# Side-chain changes in a minibinder against an Imperialibacter DUF3347 protein

The target was the DUF3347 domain-containing protein from Imperialibacter.

Target sequence: MKAMLFLLGAALSVGSLSAQSGSMNQMLNDYLVVKQALVKGDVKQASTGAGQLVATITTVDLATLSETDKKAFSVVSAELLKQAQVIAGAKEVEKQRAGLAALSQQLWPLVKGSDAIGRTVFYDYCPMKQSYWLSAEAAIRNPFYGSQMLGCGKVDDKINE

Starting binder: SKIEQAILKLELKILAIELRMEQVKIEYKEIEKEIKENLKNGGSKEEYIRDTILNDILFILAMAILSYLLRANQKELKRAEKIKAAQ

Computed backbone of the complex, before any changes:
């Protein structure tokens, strides 16, 4: 019975209209919710956060973006959306973590080049997973291994200080 | 341009709807399997019939809503593409 409500909710959530437009900062915030969920290995929270990221991507008000941000977004937006949906629809943390790796690779060039992101953002690298993630904190909290190897990784790049 | 921005936004909405429709199909099959397993593991026939009918109704409803939204956005995309072609 609970699983059947998912079918109806999924259809209604895609069809619901949001009065709130997405933005570069909102996409980053939604990504960070997903990343934090995967640090904890929380499949449900990651799925819910990724659903929000899907909604944000589809509601971005392109008129409010700088020309640099519009160009960068147009290049990566479809792949960002696909990977966010992979995470949102997945029932296992391993698939979600693979989706996060792909999502991070597409998101970083967008964030790095953006005038709209005024906060410090770190681009962290896990050698064992050969994959990157974004973080708002300098501390390494690995989302691919979580508590198994929480400190596994290094800061590879950053923006803003 | 403004029309290229509108086209991109519509393309992303269409993609999101298409991805959601695929997920609904996956969930329907998983729930169908669970309903059959429950009957096999000693569940009642009445529950099996009820849950099968409900799952089918919810699937049809979900796919109908998503198909309607998909068609509406595809029509808007065609209109936007005609406007771009006229430029």
């Amino acid at each position: 019975m609970k699983a059947m409500l998912f079918l109806l909710g999924a259809a209604l959530s895609v069809g619901s209209l949001s009065a709130q437009s997405g933005s570069m900062n909102q996409m980053l915030n939604d990504y960070l919710v997903v990343k934090q969920a995967l640090v904890k290995g929380d499949v449900k929270q990651a799925s819910t956060g990724a659903g929000q990221l899907v909604a944000t991507i589809t509601t971005v008000d392109l008129a409010t973006l700088s020309e640099t941000d519009k160009k960068a977004f147009s290049v990566v937006s479809a792949e960002l959306l696909k990977q966010a949906q992979v995470i949102a629809g997945a029932k296992e943390v391993e698939k979600q973590r693979a989706g996060l790796a792909a999502l991070s690779q597409q998101l970083w060039p967008l964030v790095k080049g953006s005038d709209a992101i005024g906060r410090t953002v770190f681009y962290d690298y896990c050698p064992m997973k050969q994959s990157y993630w974004l973080s708002a904190e300098a501390a390494i909290r690995n989302p691919f291994y979580g508590s198994q190897m929480l400190g596994c990784g290094k800061v590879d790049d950053k923006i803003n200080e | 341009s403004k029309i290229e921005q509108a086209i991109l936004k519509l393309e992303l909405k269409i993609l999101a709807i298409e991805l959601r429709m695929e997920q609904v199909k996956i969930e329907y099959k998983e729930i169908e399997k669970e309903i059959k397993e429950n009957l096999k593991n000693g569940g009642s026939k009445e529950e099996y019939i009820r849950d099968t009918i409900l799952n089918d109704i919810l699937f049809i409803l979900a796919m109908a809503i998503l198909s309607y939204l998909l068609r509406a956005n595809q029509k808007e995309l065609k209109r936007a593409e005609k406007i771009k072609a006229a430029q």

All structures and binding effects here were computed, and only experiments could confirm them.

## 1. L12->M/A62->W

Mutant L12->M/A62->W had far lower predicted affinity than the incumbent, the best design so far, which here was the starting binder. L12, on the binder's first helix, had nestled against target F73, S77 and L81, while A62, on the second, had grazed target L7 and A11. The mutant could not be placed reliably on the target, so no new contacts explained the loss, and neither change could be blamed alone.

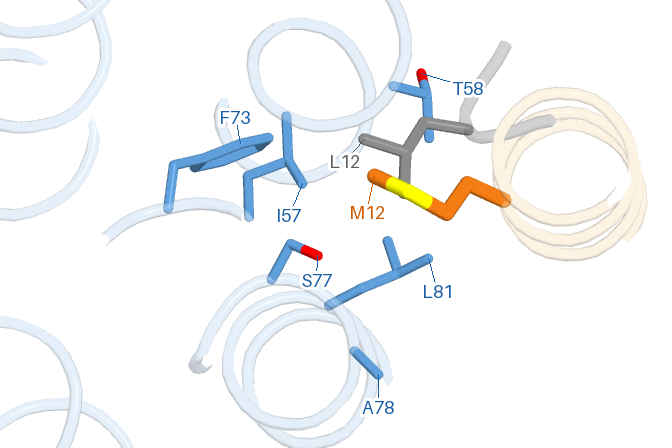
Binder L12->M near target F73, S77 and L81, with the old side chain gray, the new one orange and target residues blue. These views use one predicted model apiece and draw its polar contacts as dashes; the text goes by what most predictions agree on, which may be fewer bonds.

## 2. I17->Y/R20->E

Relative to the incumbent, I17->Y/R20->E made a poorer predicted binder. Tyrosine leaned on target V14, which isoleucine had only brushed. Glutamate kept arginine's contact with target A10, lost V14 and hydrogen-bonded to Q85. Binder L12 also lost target L81, so disturbed hydrophobic packing may have outweighed the new bond.

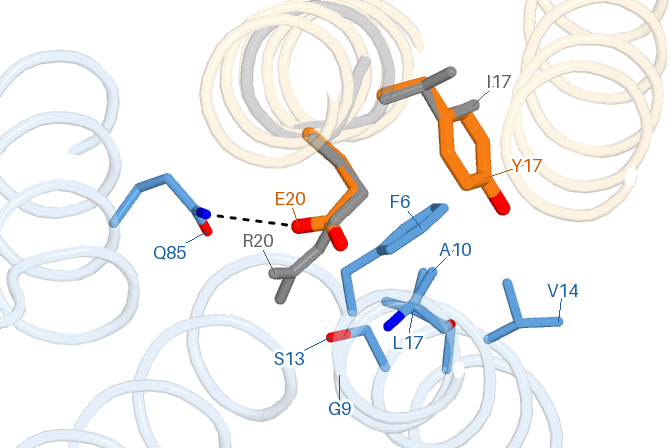
Binder I17->Y/R20->E near target A10, V14 and Q85.

## 3. E27->D/E30->D

Introduced into the incumbent, E27->D/E30->D produced a predicted gain in binding, and both changes were carried forward. The shorter acids kept their salt bridges to K91, in a target loop. Binder residue 27 retained target F6 but released L7, and binder L19 gained target L81. Shortening may have let the first helix settle better without sacrificing charge pairing.

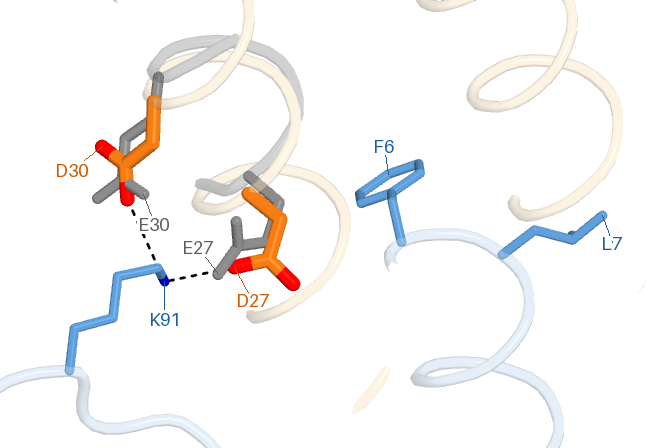
Binder E27->D/E30->D near target F6, L7 and K91.

## 4. Q23->Y/I31->Y

For Q23->Y/I31->Y, computed affinity went down. Binder Y23 touched target Q85, V86 and G89 but lacked glutamine's hydrogen bond to the G89 backbone. Binder residue 31 exchanged target F6 for A3, M4 and a hydrogen bond to the M1 backbone, while binder L15 lost target K82. Either bulky ring might have displaced the helix.

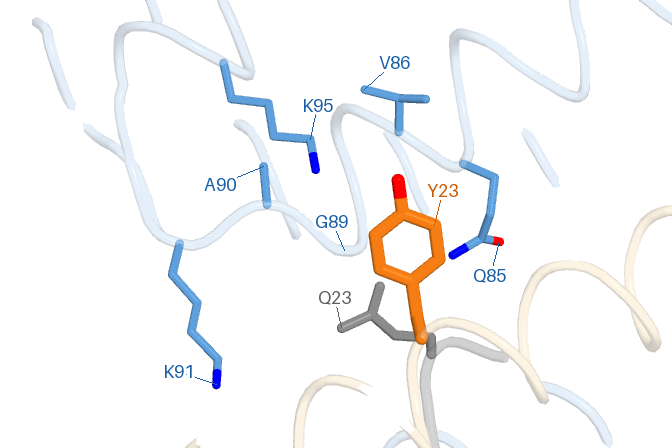
Binder Q23->Y near target Q85, V86 and G89.

## 5. R20->Q/L58->G

On this prediction, R20->Q/L58->G left binding about the same, and the incumbent stayed. Binder residue 20 moved from target G9, A10 and S13 to V14. On the second helix, leucine had covered target A3 and L7, whereas glycine scarcely reached L7. The changes may have been individually neutral or may have offset each other.

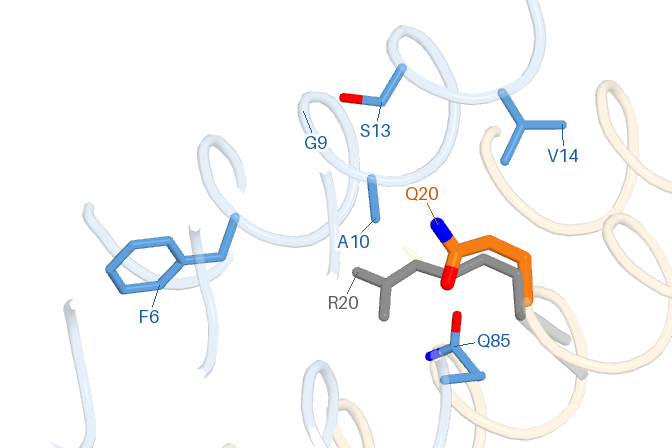
Binder R20->Q near target G9, A10, S13 and V14.

## 6. L66->Y

Mutant L66->Y had lower predicted affinity than the incumbent. The second-helix leucine had made no consistent contact in that model, while tyrosine lay against target V14 and hydrogen-bonded to the A10 backbone. These added contacts did not explain the loss.

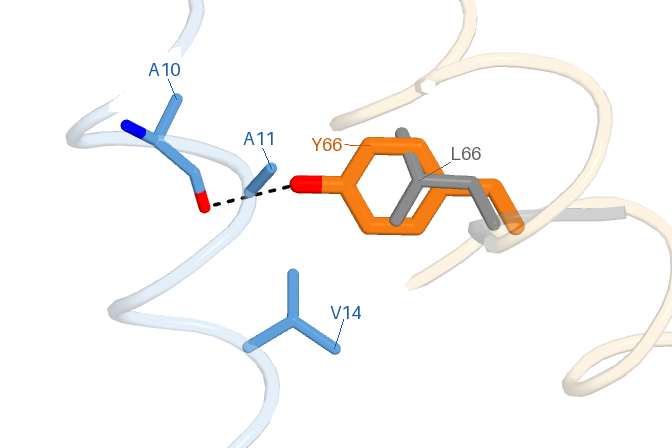
Binder L66->Y near target A10, A11 and V14.

## 7. I17->R

Relative to the incumbent, I17->R made a far poorer predicted binder. Isoleucine had sat near target V14 without engaging it steadily, and the mutant gave no trustworthy bound arrangement. A charge beside that nonpolar surface may have been costly, though no contacts established this.

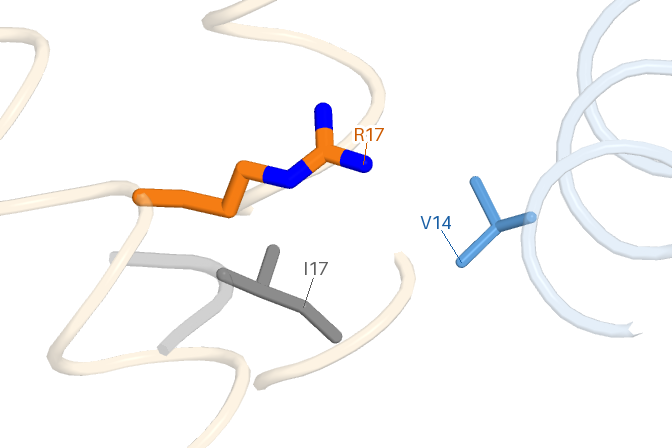
Binder I17->R near target V14.

## 8. L54->F

Introduced into the incumbent, L54->F produced no net change in predicted binding. Phenylalanine reached from the second helix to target M4, where leucine had lacked a stable contact. Aromatic rings generally pair well with methionine, but this one brought no evident advantage and was not kept.

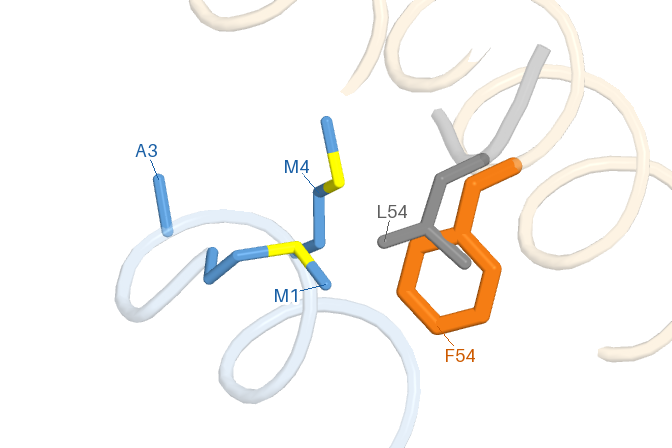
Binder L54->F near target M1, A3 and M4.

## 9. R20->A

With R20->A, computed affinity went up, and this mutant became the incumbent. Arginine had stretched across target G9, A10 and S13, whereas alanine merely skimmed V14. Arginine had formed no salt bridge there, so its contacts may not have repaid the cost of confining and partly dehydrating it. Small, helix-favoring alanine would largely avoid that cost, unlike the polar glutamate and glutamine tried earlier.

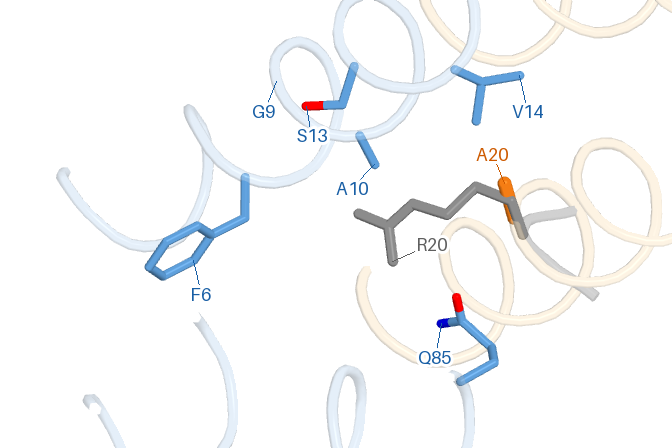
Binder R20->A near target G9, A10, S13 and V14.

## 10. V24->I

On this prediction, V24->I made binding essentially no different and was not retained. Both side chains rested on target L7, and binder L58 gained a contact with target L8. Valine apparently supplied enough nonpolar surface at this first-helix position.

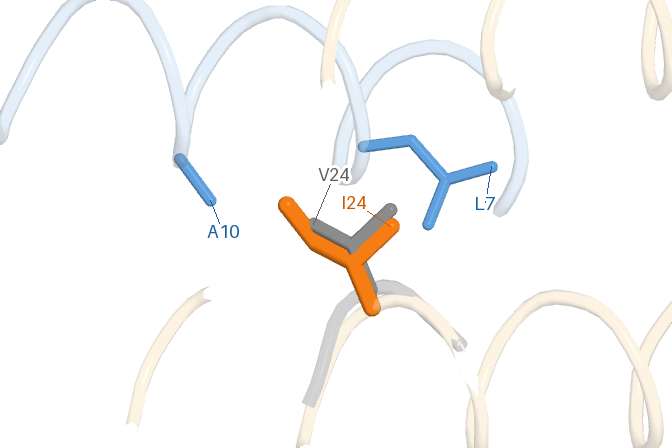
Binder V24->I near target L7 and A10.

## 11. A62->Y

Mutant A62->Y had predicted affinity similar to that of the incumbent, which stayed. Alanine had touched target L7, and tyrosine added A11. Room for a ring here hinted that L12->M had harmed the first mutant, although the larger tryptophan could also have been responsible.

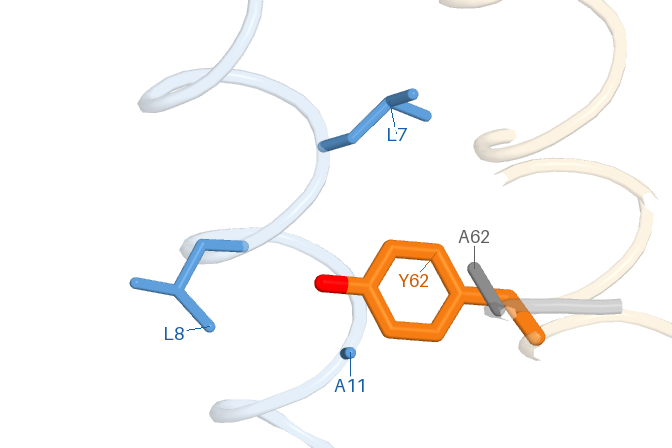
Binder A62->Y near target L7, L8 and A11.

## 12. Q5->D

Relative to the incumbent, Q5->D made a better predicted binder and was carried forward. Near the start of the first helix, aspartate preserved glutamine's contacts with target L62 and K70 and added a salt bridge to K70. Pairing opposite charges without losing packing probably accounted for the gain.

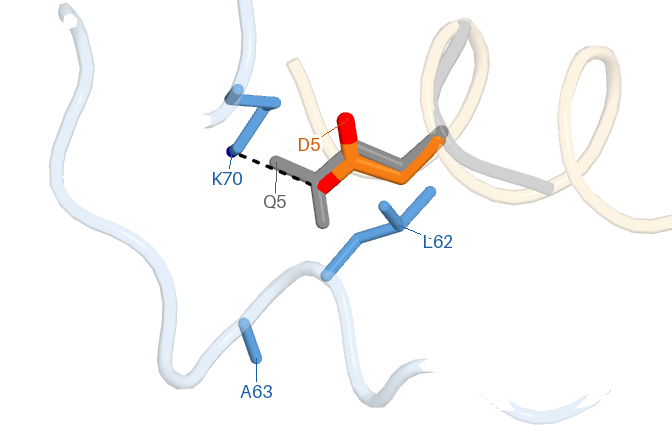
Binder Q5->D near target L62, A63 and K70.

## 13. D5->W

Introduced into the incumbent, D5->W produced a large loss in predicted binding. Tryptophan still met target L62 and K70 and also reached S74, but the salt bridge vanished and binder L8 lost target L62. The likely cost was twofold: a missing charge and a ring that disturbed neighboring packing.

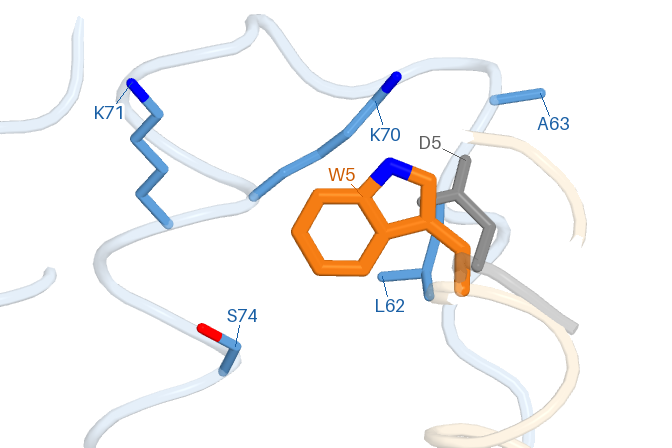
Binder D5->W near target L62, K70 and S74.

## 14. N55->Q

For N55->Q, computed affinity stayed flat, and asparagine was kept. Both amides lay against target M4, suggesting that one extra methylene mattered little at this second-helix position.

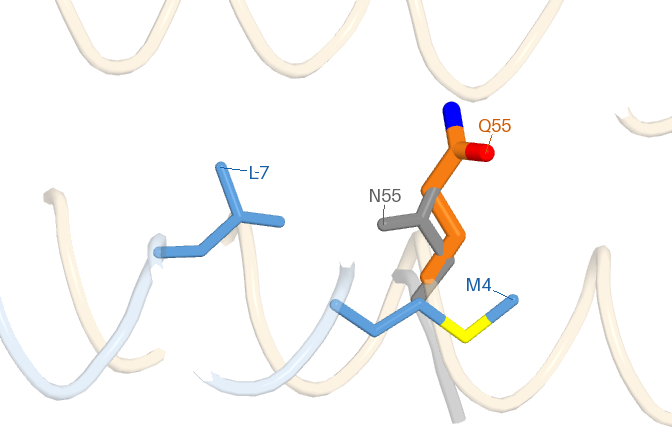
Binder N55->Q near target M4 and L7.

## 15. L54->K

On this prediction, L54->K left binding much as it was, and leucine remained. Leucine had contacted target M1 and M4 in this incumbent, while lysine held only M4. With phenylalanine also tolerated, the position seemed to be a permissive edge of the interface.

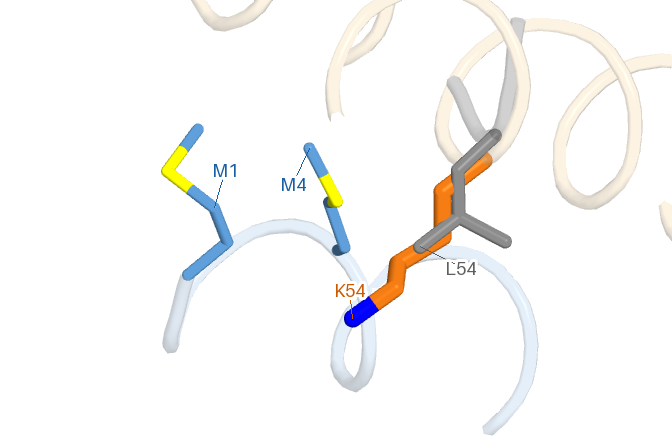
Binder L54->K near target M1 and M4.

## 16. S67->T

Mutant S67->T roughly matched the incumbent in predicted affinity and was not adopted. Neither small hydroxyl side chain made lasting contact with the target from the second helix, consistent with the neutral result.

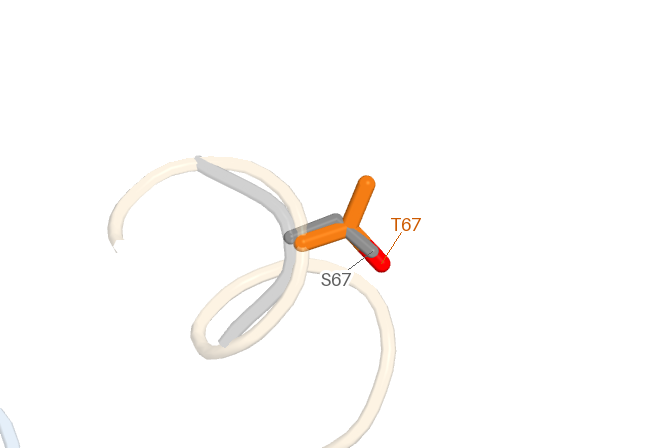
Binder S67->T, with no target residue close enough to draw.

## 17. D27->I/I31->V

Relative to the incumbent, D27->I/I31->V made a poorer predicted binder. Binder residue 27 traded its salt bridge with target K91 for nonpolar contacts with A3, F6 and L7. The shorter binder residue 31 kept target A3 and M4 but lost L7. Either the missing charge pair or the reduced reach could have been responsible.

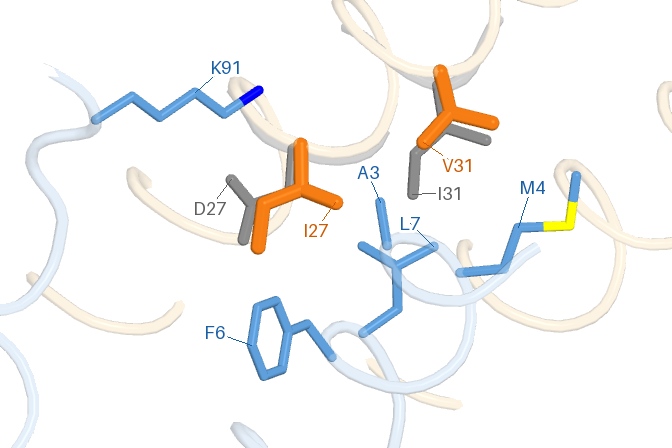
Binder D27->I/I31->V near target A3, M4, F6, L7 and K91.

## The final design and what the predictions favored

The best design overall carried Q5->D/R20->A/E27->D/E30->D. It was predicted to bind far better than the start, with a confidently modelled interface.

Final binder: SKIEDAILKLELKILAIELAMEQVKIDYKDIEKEIKENLKNGGSKEEYIRDTILNDILFILAMAILSYLLRANQKELKRAEKIKAAQ

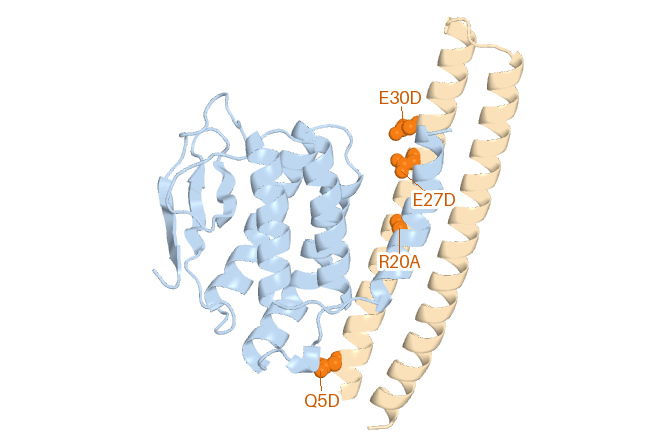
The whole final complex, with the target pale blue, the binder pale orange and side chains that differ from the start as orange spheres.

The predictions favored a largely hydrophobic face flanked by acids. Binder L8, L12, L15 and L19 covered the target surface formed by L62, F73, L81 and their neighbors. Binder I17, V24, I31 and I35, with L58, L61, I65 and L66 on the second helix, lined target M4, L7, L8, A11 and V14.

Aspartate was favored at binder position 5, opposite target K70, and jointly at 27 and 30, although only binder D27 still bridged to target K91 in the final model. Alanine was preferred at binder position 20, and binder Q23 supplied a hydrogen bond to the target G89 backbone.

In the binder, the predictions argued against tryptophan at 5, arginine at 17 and tyrosine at 66 and, less certainly because the changes were paired, against replacing L12, Q23, D27 or I31. Single changes at 24, 54, 55, 62 and 67 made little difference. Overall, they favored matching the target's lysines with short acids and preserving aliphatic packing over simply adding bulk.